Substitutions in a minibinder against coiled-coil domain-containing protein 51

The target was coiled-coil domain-containing protein 51 isoform X2 from Tetranychus urticae.

Target sequence: MAFRNLINNLKQYARSVPNKFSQSPLNDHMLKAMDSYESYIGVKEIKKIQQNVLKAEEAFIESSKARRTIQDGLLKVQQNLKQIRSKLDSMSRSDEAYLELITNEHKLLKNEMSLLNELRTKEGSERELFTSFSQRLREAHETNLL

Starting binder sequence: PTDAENLKFHIKLRLYSLKEIKKVQKELKEAEDDDDDEEEIEDLEAEIKWLKRIVNASQLLIAHLIPQLSDEEVEEAEEEAAEEFAKAAQ

This is the structural model for those sequences.
Amino acid sequence: MAFRNLINNLKQYARSVPNKFSQSPLNDHMLKAMDSYESYIGVKEIKKIQQNVLKAEEAFIESSKARRTIQDGLLKVQQNLKQIRSKLDSMSRSDEAYLELITNEHKLLKNEMSLLNELRTKEGSERELFTSFSQRLREAHETNLL
Amino acid sequence: PTDAENLKFHIKLRLYSLKEIKKVQKELKEAEDDDDDEEEIEDLEAEIKWLKRIVNASQLLIAHLIPQLSDEEVEEAEEEAAEEFAKAAQ
């Protein structure tokens, strides 16, 4: 991190000051101020990482809910298709209701295709957000173990 | 990382986080018994809260990964995570 490198370079410079100047109150105050600032920046960086984890978690949870909603809708359509097909198998083609059931089956098949395509999209989004969430969680763990 | 590698990592993270919660809970009780300053107690409570969120987060990711893997892959990841966690505790 470029800012941390700057702080480390300033600390190195202060420590390289000749012994006569190293005893000055100004040099000692500069080293103490750098240590305090480094602690503050470290806390700020940790909180940013935590917020990124929380945001990634929320995004993943929402994507999982969206995928599950589509999946549940697909299962309902497939159940309805199974019921209509069972009725059609036991029905005469000359029955007045036969054409109506065929028409309803066609509408459900189109709906099923639409839901399958949407499910693939939602599964892709869920996978992307899983990867982001998993990565943010891994980064948070590695940072805390410094 | 593969799904199996991710599963092992998050199982280890969950185990680590649970161990840290117990450690910080003990520190919190000692601070409360010693009537230490309010800022230290608040910091310890915040650490426990964050660790609990990590446990929940890792558990969520584990639950998502298990259906993606065979039973053998899940069992192997669990065994390897437990072994590696035990070694790190030594």

All structures and binding outcomes described here came from computational prediction, and none was measured.

Variant 1. W50H replaced a tryptophan on binder helix 2 that lay against target Q50, V53 and L54. The variant's predicted binding was weaker than that of the running best, the starting design. H50 reached only target Q50, and binder I54 lost target L137. In this design, the smaller, more polar ring probably covered the hydrophobic patch less well.

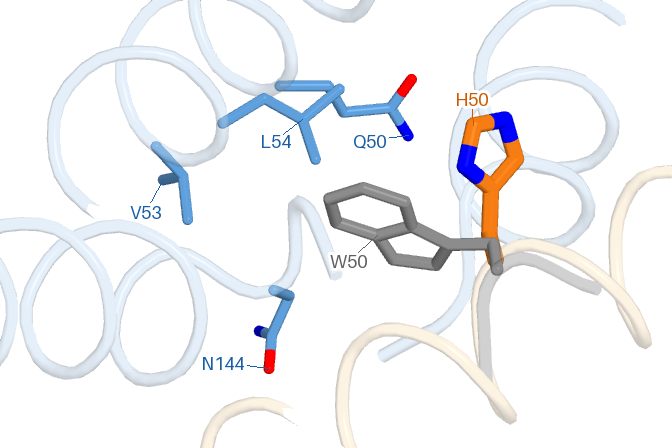
W50H beside target Q50, V53, L54 and N144, with the old side chain gray, the new one orange and target residues blue. In every panel, a dashed line is a polar contact in that particular model; the text follows the consensus of the predictions, so the two can differ.

Variant 2. N6H+L13I+R53K changed both interface helices. Binder N6 had hydrogen-bonded to target R138, L13 had touched target L137 and H141, and R53 had met target L54 and formed a salt bridge with E57. Together the substitutions made the binder's predicted binding far worse. No reliable bound arrangement emerged, and the loss could not be assigned to any one change.

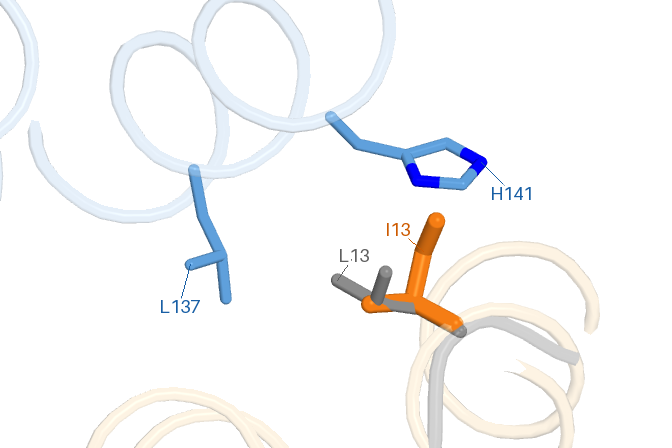
L13I near target L137 and H141, with the variant laid onto the earlier design's pose.

Variant 3. W50G removed the binder side chain that covered target Q50, V53 and L54. One would expect this variant to bind much more weakly than the running best. G50 made no lasting target contact. Glycine also favors helices poorly, so it may have loosened helix 2 as well as exposing the patch.

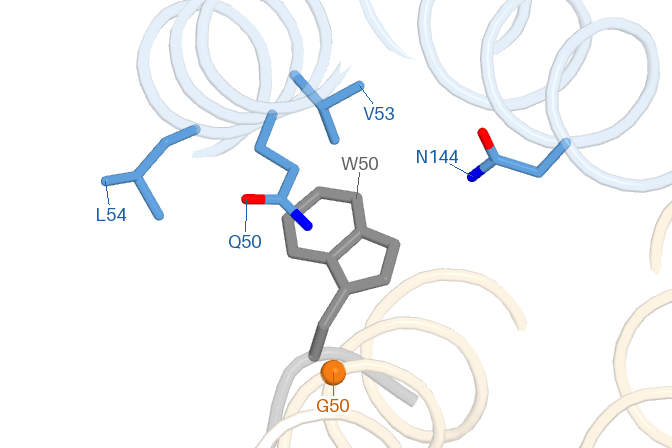
W50G with target Q50, V53, L54 and N144.

Variant 4. W50H+H64F+L65Y altered binder helix 2, where W50 had touched target Q50, V53 and L54, H64 target F60, E126 and F130, and L65 target F130. If tested, the variant would be expected to finish far behind the running best. It could not be placed on the target with confidence. W50H had already been unfavorable alone, but the effects of the other substitutions could not be separated.

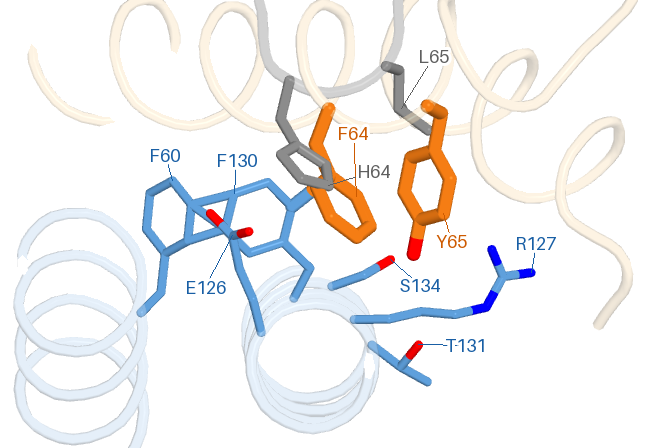
H64F and L65Y among target F60, E126, R127, F130, T131 and S134.

Variant 5. F9M replaced a ring on binder helix 1 that rested on target R138 and H141. With this substitution, the binder's predicted affinity fell. M9 only grazed target R138, binder N6 lost its hydrogen bond to that arginine, and binder H10 lost target L137. A flat ring probably suited the planar arginine and histidine groups better than a flexible chain, and may have steadied its neighbors.

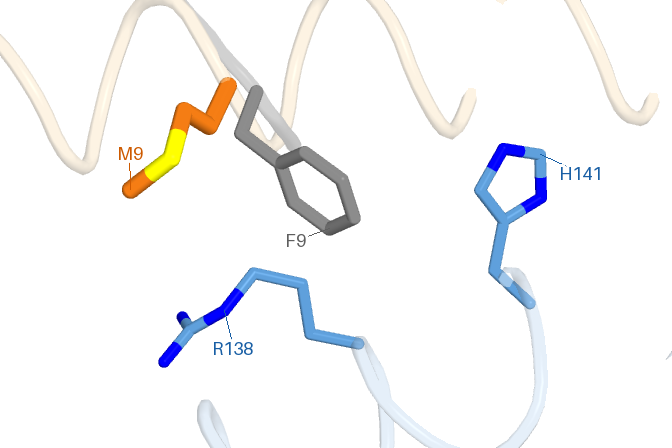
F9M with target R138 and H141.

Variant 6. W50Y put a phenol ring in place of the binder indole lying on target Q50, V53 and L54. Relative to the running best, it made a far poorer binder in the prediction. Y50 retained only target Q50. Aromatic character alone was apparently insufficient here, although the contacts did not explain why tyrosine fared worse than histidine.

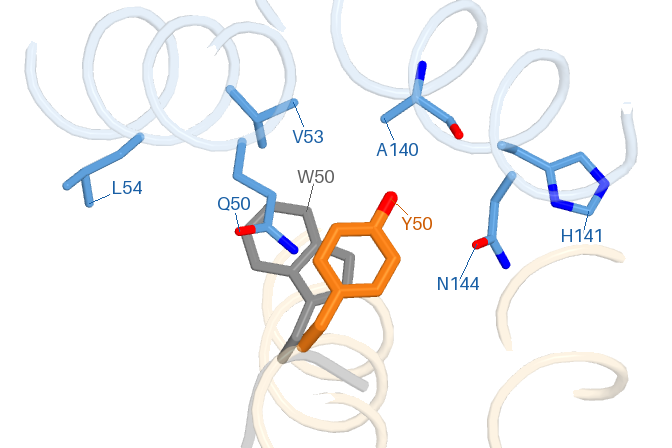
W50Y with target Q50, V53, L54, A140, H141 and N144.

Variant 7. H64Q replaced the binder histidine that touched target F60, E126 and F130. This variant's computed binding was weaker than that of the running best. Q64 kept both phenylalanines but lost target E126. Elsewhere, binder N6 gained a hydrogen bond to target S134, and binder L13 and W50 reached target L146. These additions evidently did not compensate, suggesting that a ring fitted better against the target's phenylalanines.

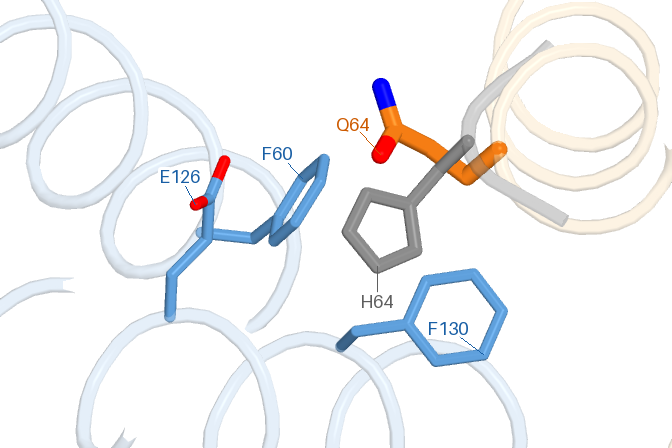
H64Q with target F60, E126 and F130.

Variant 8. F9Q+W50T+R53V shrank several large binder side chains. F9 had touched target R138 and H141, W50 target Q50, V53 and L54, and R53 target L54 and E57. The combination was predicted to make the binder bind far worse. The binder moved to a different pose, with Q9 on target L6 and L10, T50 on target A33, S36 and Y37, and V53 on target A33. Removing so much packing along with a salt bridge probably left too little to hold the original site.

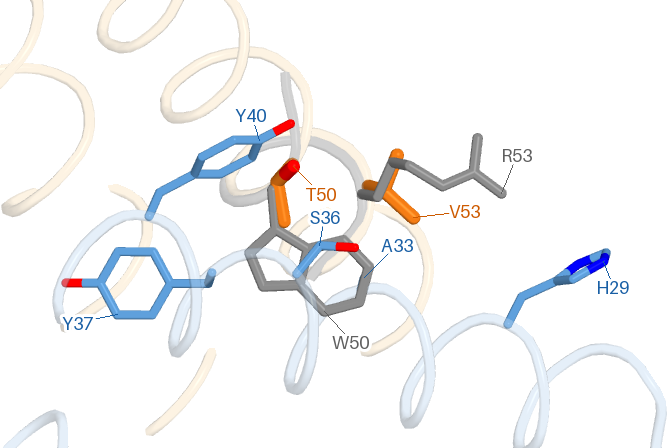
W50T and R53V near target H29, A33, S36, Y37 and Y40, with the old binder laid onto the new pose.

Variant 9. In H10F+E20Q+N56S, binder H10 had hydrogen-bonded to target S134 and lain against S134 and L137, while binder E20 and N56 had no persistent target contacts. One would expect this variant to bind more tightly than the running best, and it was carried forward whole. F10 kept the packing without the hydrogen bond, Q20 and S56 made no stable contact, and binder D3 lost its salt bridge to target R127. A more hydrophobic ring beside target L137 was a plausible explanation, but no variant isolated it.

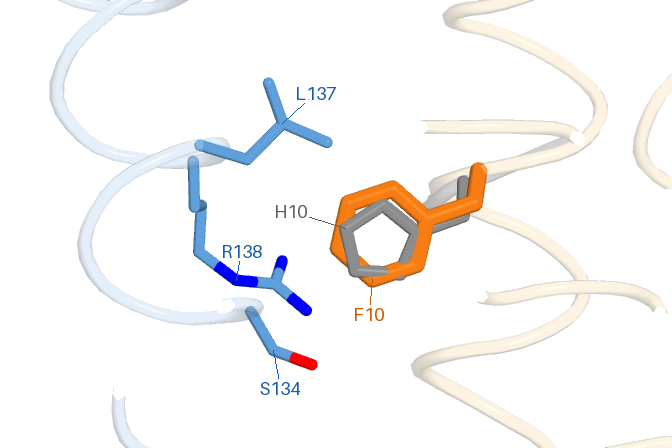
H10F with target S134, L137 and R138.

Variant 10. N6R replaced the binder asparagine that hydrogen-bonded to target R138. In a test, it would be predicted to come out far behind the running best. No dependable pose was obtained. A long, positive side chain beside target R138 may have brought repulsion and crowding where a short, neutral amide had fitted.

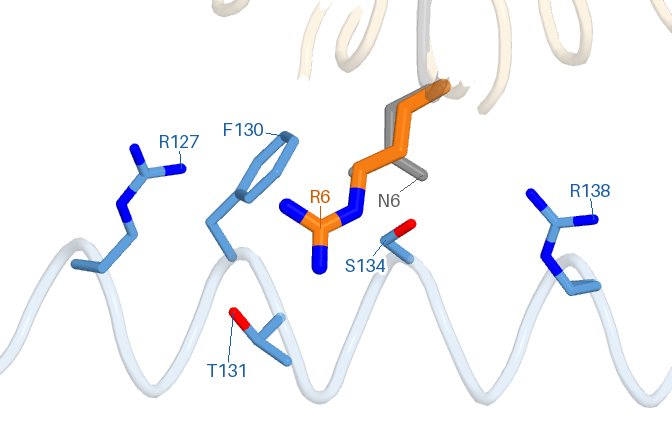
N6R with target R127, F130, T131, S134 and R138.

Variant 11. N6M+F10H+W50I changed the binder residues that had met target R138 (N6), S134 and L137 (F10), and Q50, V53 and L54 (W50). With all three substitutions, predicted affinity fell sharply. The binder's placement was again uncertain, so individual effects could not be read. Like the earlier variants that replaced N6, this one gave up the amide that bonded to target R138.

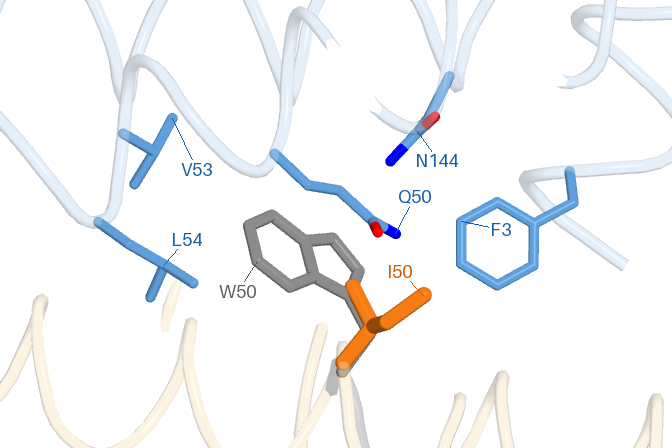
W50I near target F3, Q50, V53, L54 and N144, with the variant laid onto the earlier design's pose.

Variant 12. H64Y enlarged the binder ring that touched target F60, E126 and F130. Relative to the running best, it made a better binder in the model, and it was carried forward. Y64 kept those contacts and added target R127, and the salt bridge from binder D3 to R127 returned. Tyrosine probably suited this mixed site by offering a broad ring to the phenylalanines and a polar tip toward the charged residues.

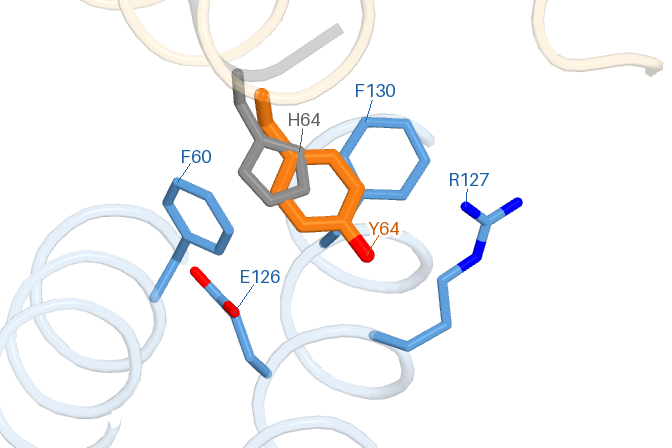
H64Y with target F60, E126, R127 and F130.

Variant 13. E30K reversed a charge on binder helix 1, at a position with no sustained target contact. The variant's predicted binding was on par with that of the running best, which was retained. K30 also stayed clear of the target, probably too far away for its charge to matter.

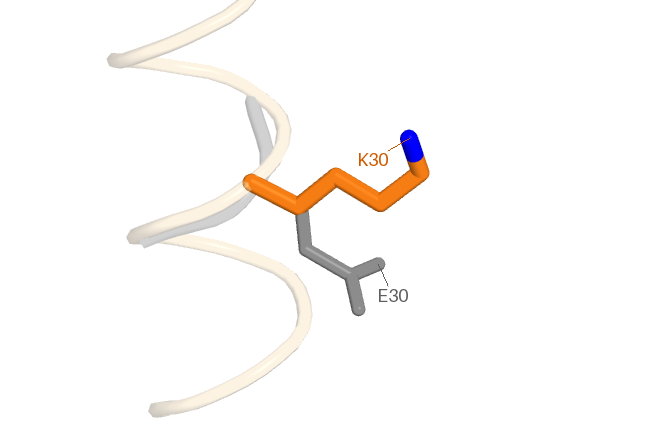
E30K, with no target residue close enough to be drawn.

Variant 14. E32K+E40D+V74I changed one residue on each binder helix, none in regular contact with the target. The substitutions made no appreciable difference to computed binding and were not kept. The new side chains likewise lay outside the interface, which probably explained the tolerance.

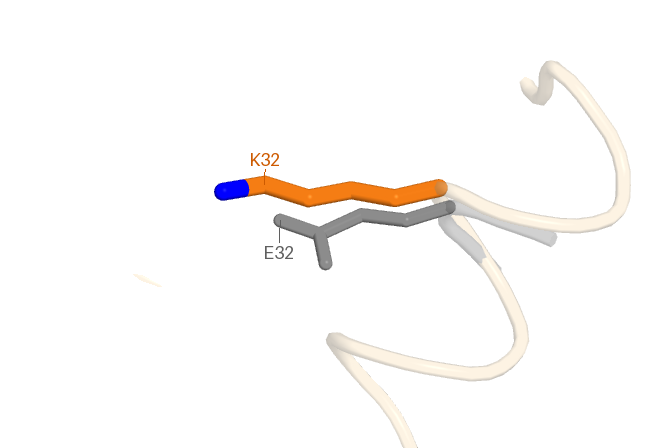
E32K, with no target residue within drawing range.

Variant 15. A63D added a negative charge next to binder Y64, where alanine had made no lasting target contact. One would expect this variant to bind about as tightly as the running best, which stayed in place. D63 did not engage the target either. Binder L13 gained target L146, a contact with no apparent benefit.

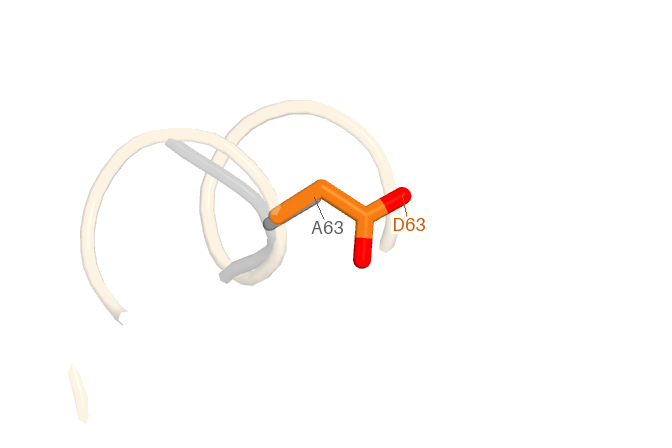
A63D, with no target residue near enough to show.

Variant 16. In F9W+Y64H+Q68H, binder F9 had rested on target R138 and H141, Y64 had touched target F60, E126, R127 and F130, and Q68 had brushed target R127. If tested, the variant would be expected to trail the running best. W9 added target L137, while H64 and H68 both lost R127. Binder F10 traded target L137 for F130, binder L60 lost target E57 and F133, and binder L13 and L51 reached target L146. Undoing the favorable H64Y probably contributed, so the result did not establish whether W9 helped or hurt.

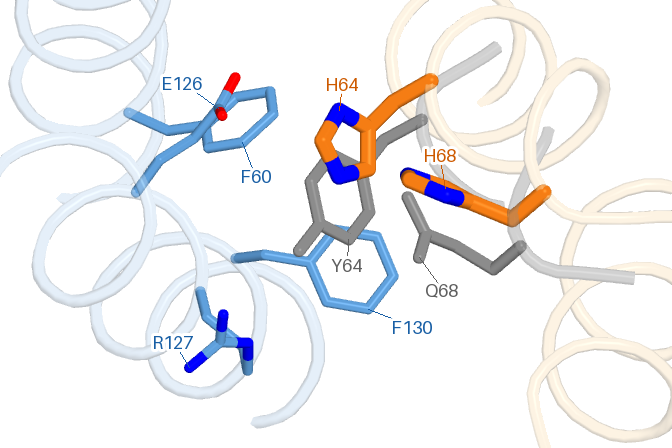
Y64H and Q68H with target F60, E126, R127 and F130.

Variant 17. E40D+A82E+A89I changed residues on binder helices 2 and 3 that had no consistent target contacts. With these substitutions, predicted affinity held roughly steady, and none was adopted. The replacements also stayed off the target, suggesting that helix 3 had little direct role in recognition.

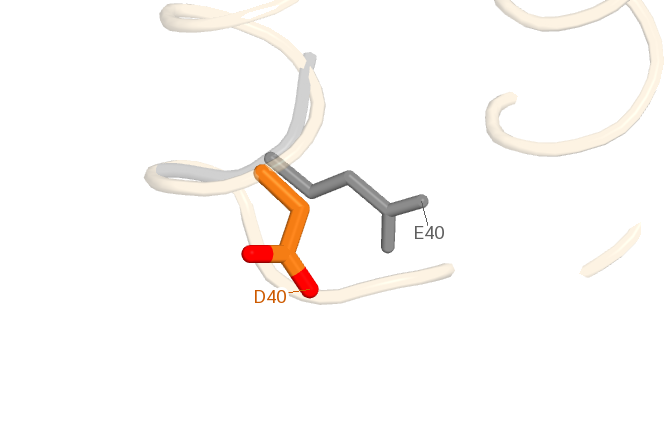
E40D, with no target residue close enough to be drawn.

Variant 18. A82E alone placed a carboxylate on binder helix 3, where alanine had not engaged the target. Relative to the running best, it gave a roughly equivalent binder in the prediction and was not kept. E82 formed no stable target contact, in agreement with the preceding variant.

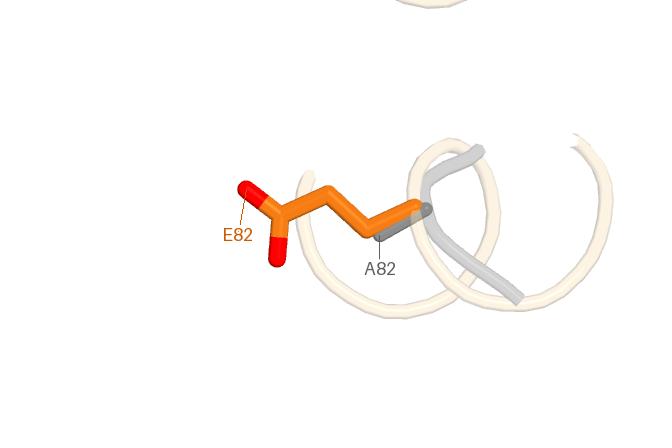
A82E, with no target residue within drawing range.

Variant 19. W50Q exchanged the binder tryptophan on target Q50, V53 and L54 for a flexible amide. This variant's predicted binding was about equal to that of the running best, so W50 stayed. Binder Q50 only skimmed target Q50 and L146. Binder R53 lost target L54, binder A57 lost target L137, and binder F9 gained target E142. The contacts did not explain this tolerance. The substitutions adopted since the earlier single changes at position 50 may have reduced reliance on tryptophan, but glutamine was never tried in the starting design.

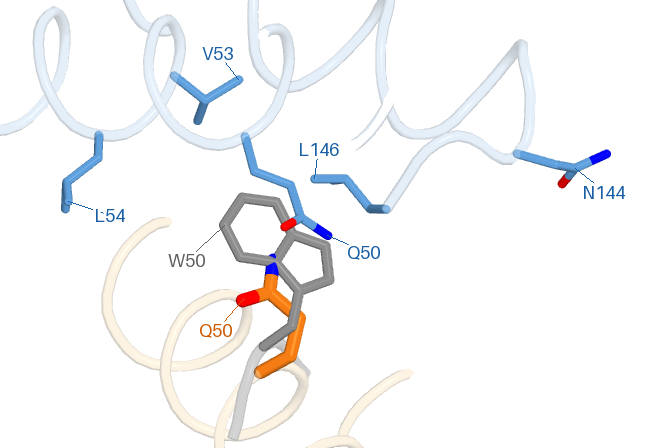
W50Q with target Q50, V53, L54, N144 and L146.

The overall best was variant 12, carrying H10F+E20Q+N56S+H64Y. It had a confidently modelled interface and was predicted to bind far better than the starting design.

Final binder sequence: PTDAENLKFFIKLRLYSLKQIKKVQKELKEAEDDDDDEEEIEDLEAEIKWLKRIVSASQLLIAYLIPQLSDEEVEEAEEEAAEEFAKAAQ

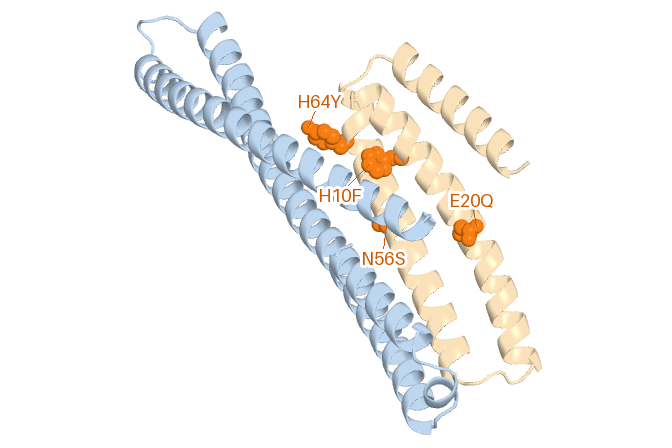
The whole final complex, with the target pale blue, the binder pale orange and side chains that differ from the start as orange spheres.

The predictions favored a largely hydrophobic face on binder helices 1 and 2. Binder F10, L13, I54, A57, L60, L61 and L65 together covered the target surface around F130, F133 and L137, and Y16 met target H141 and L145, though none of these was varied alone. Polar support came from binder N6 with target R138, R53 with target E57, and D3 with target R127.

The clearest predicted preferences were for tyrosine over histidine or glutamine at binder position 64, phenylalanine over methionine at 9, and a short, neutral asparagine over arginine at 6. Phenylalanine at 10 was favored only as part of a combination. Tryptophan was the safest choice at 50, although glutamine matched it in the improved design. The predictions argued against positive charge at position 6, against histidine, tyrosine or glycine at 50, and against trimming several large interface residues at once. Variants that changed only positions outside the interface gave no predicted gain.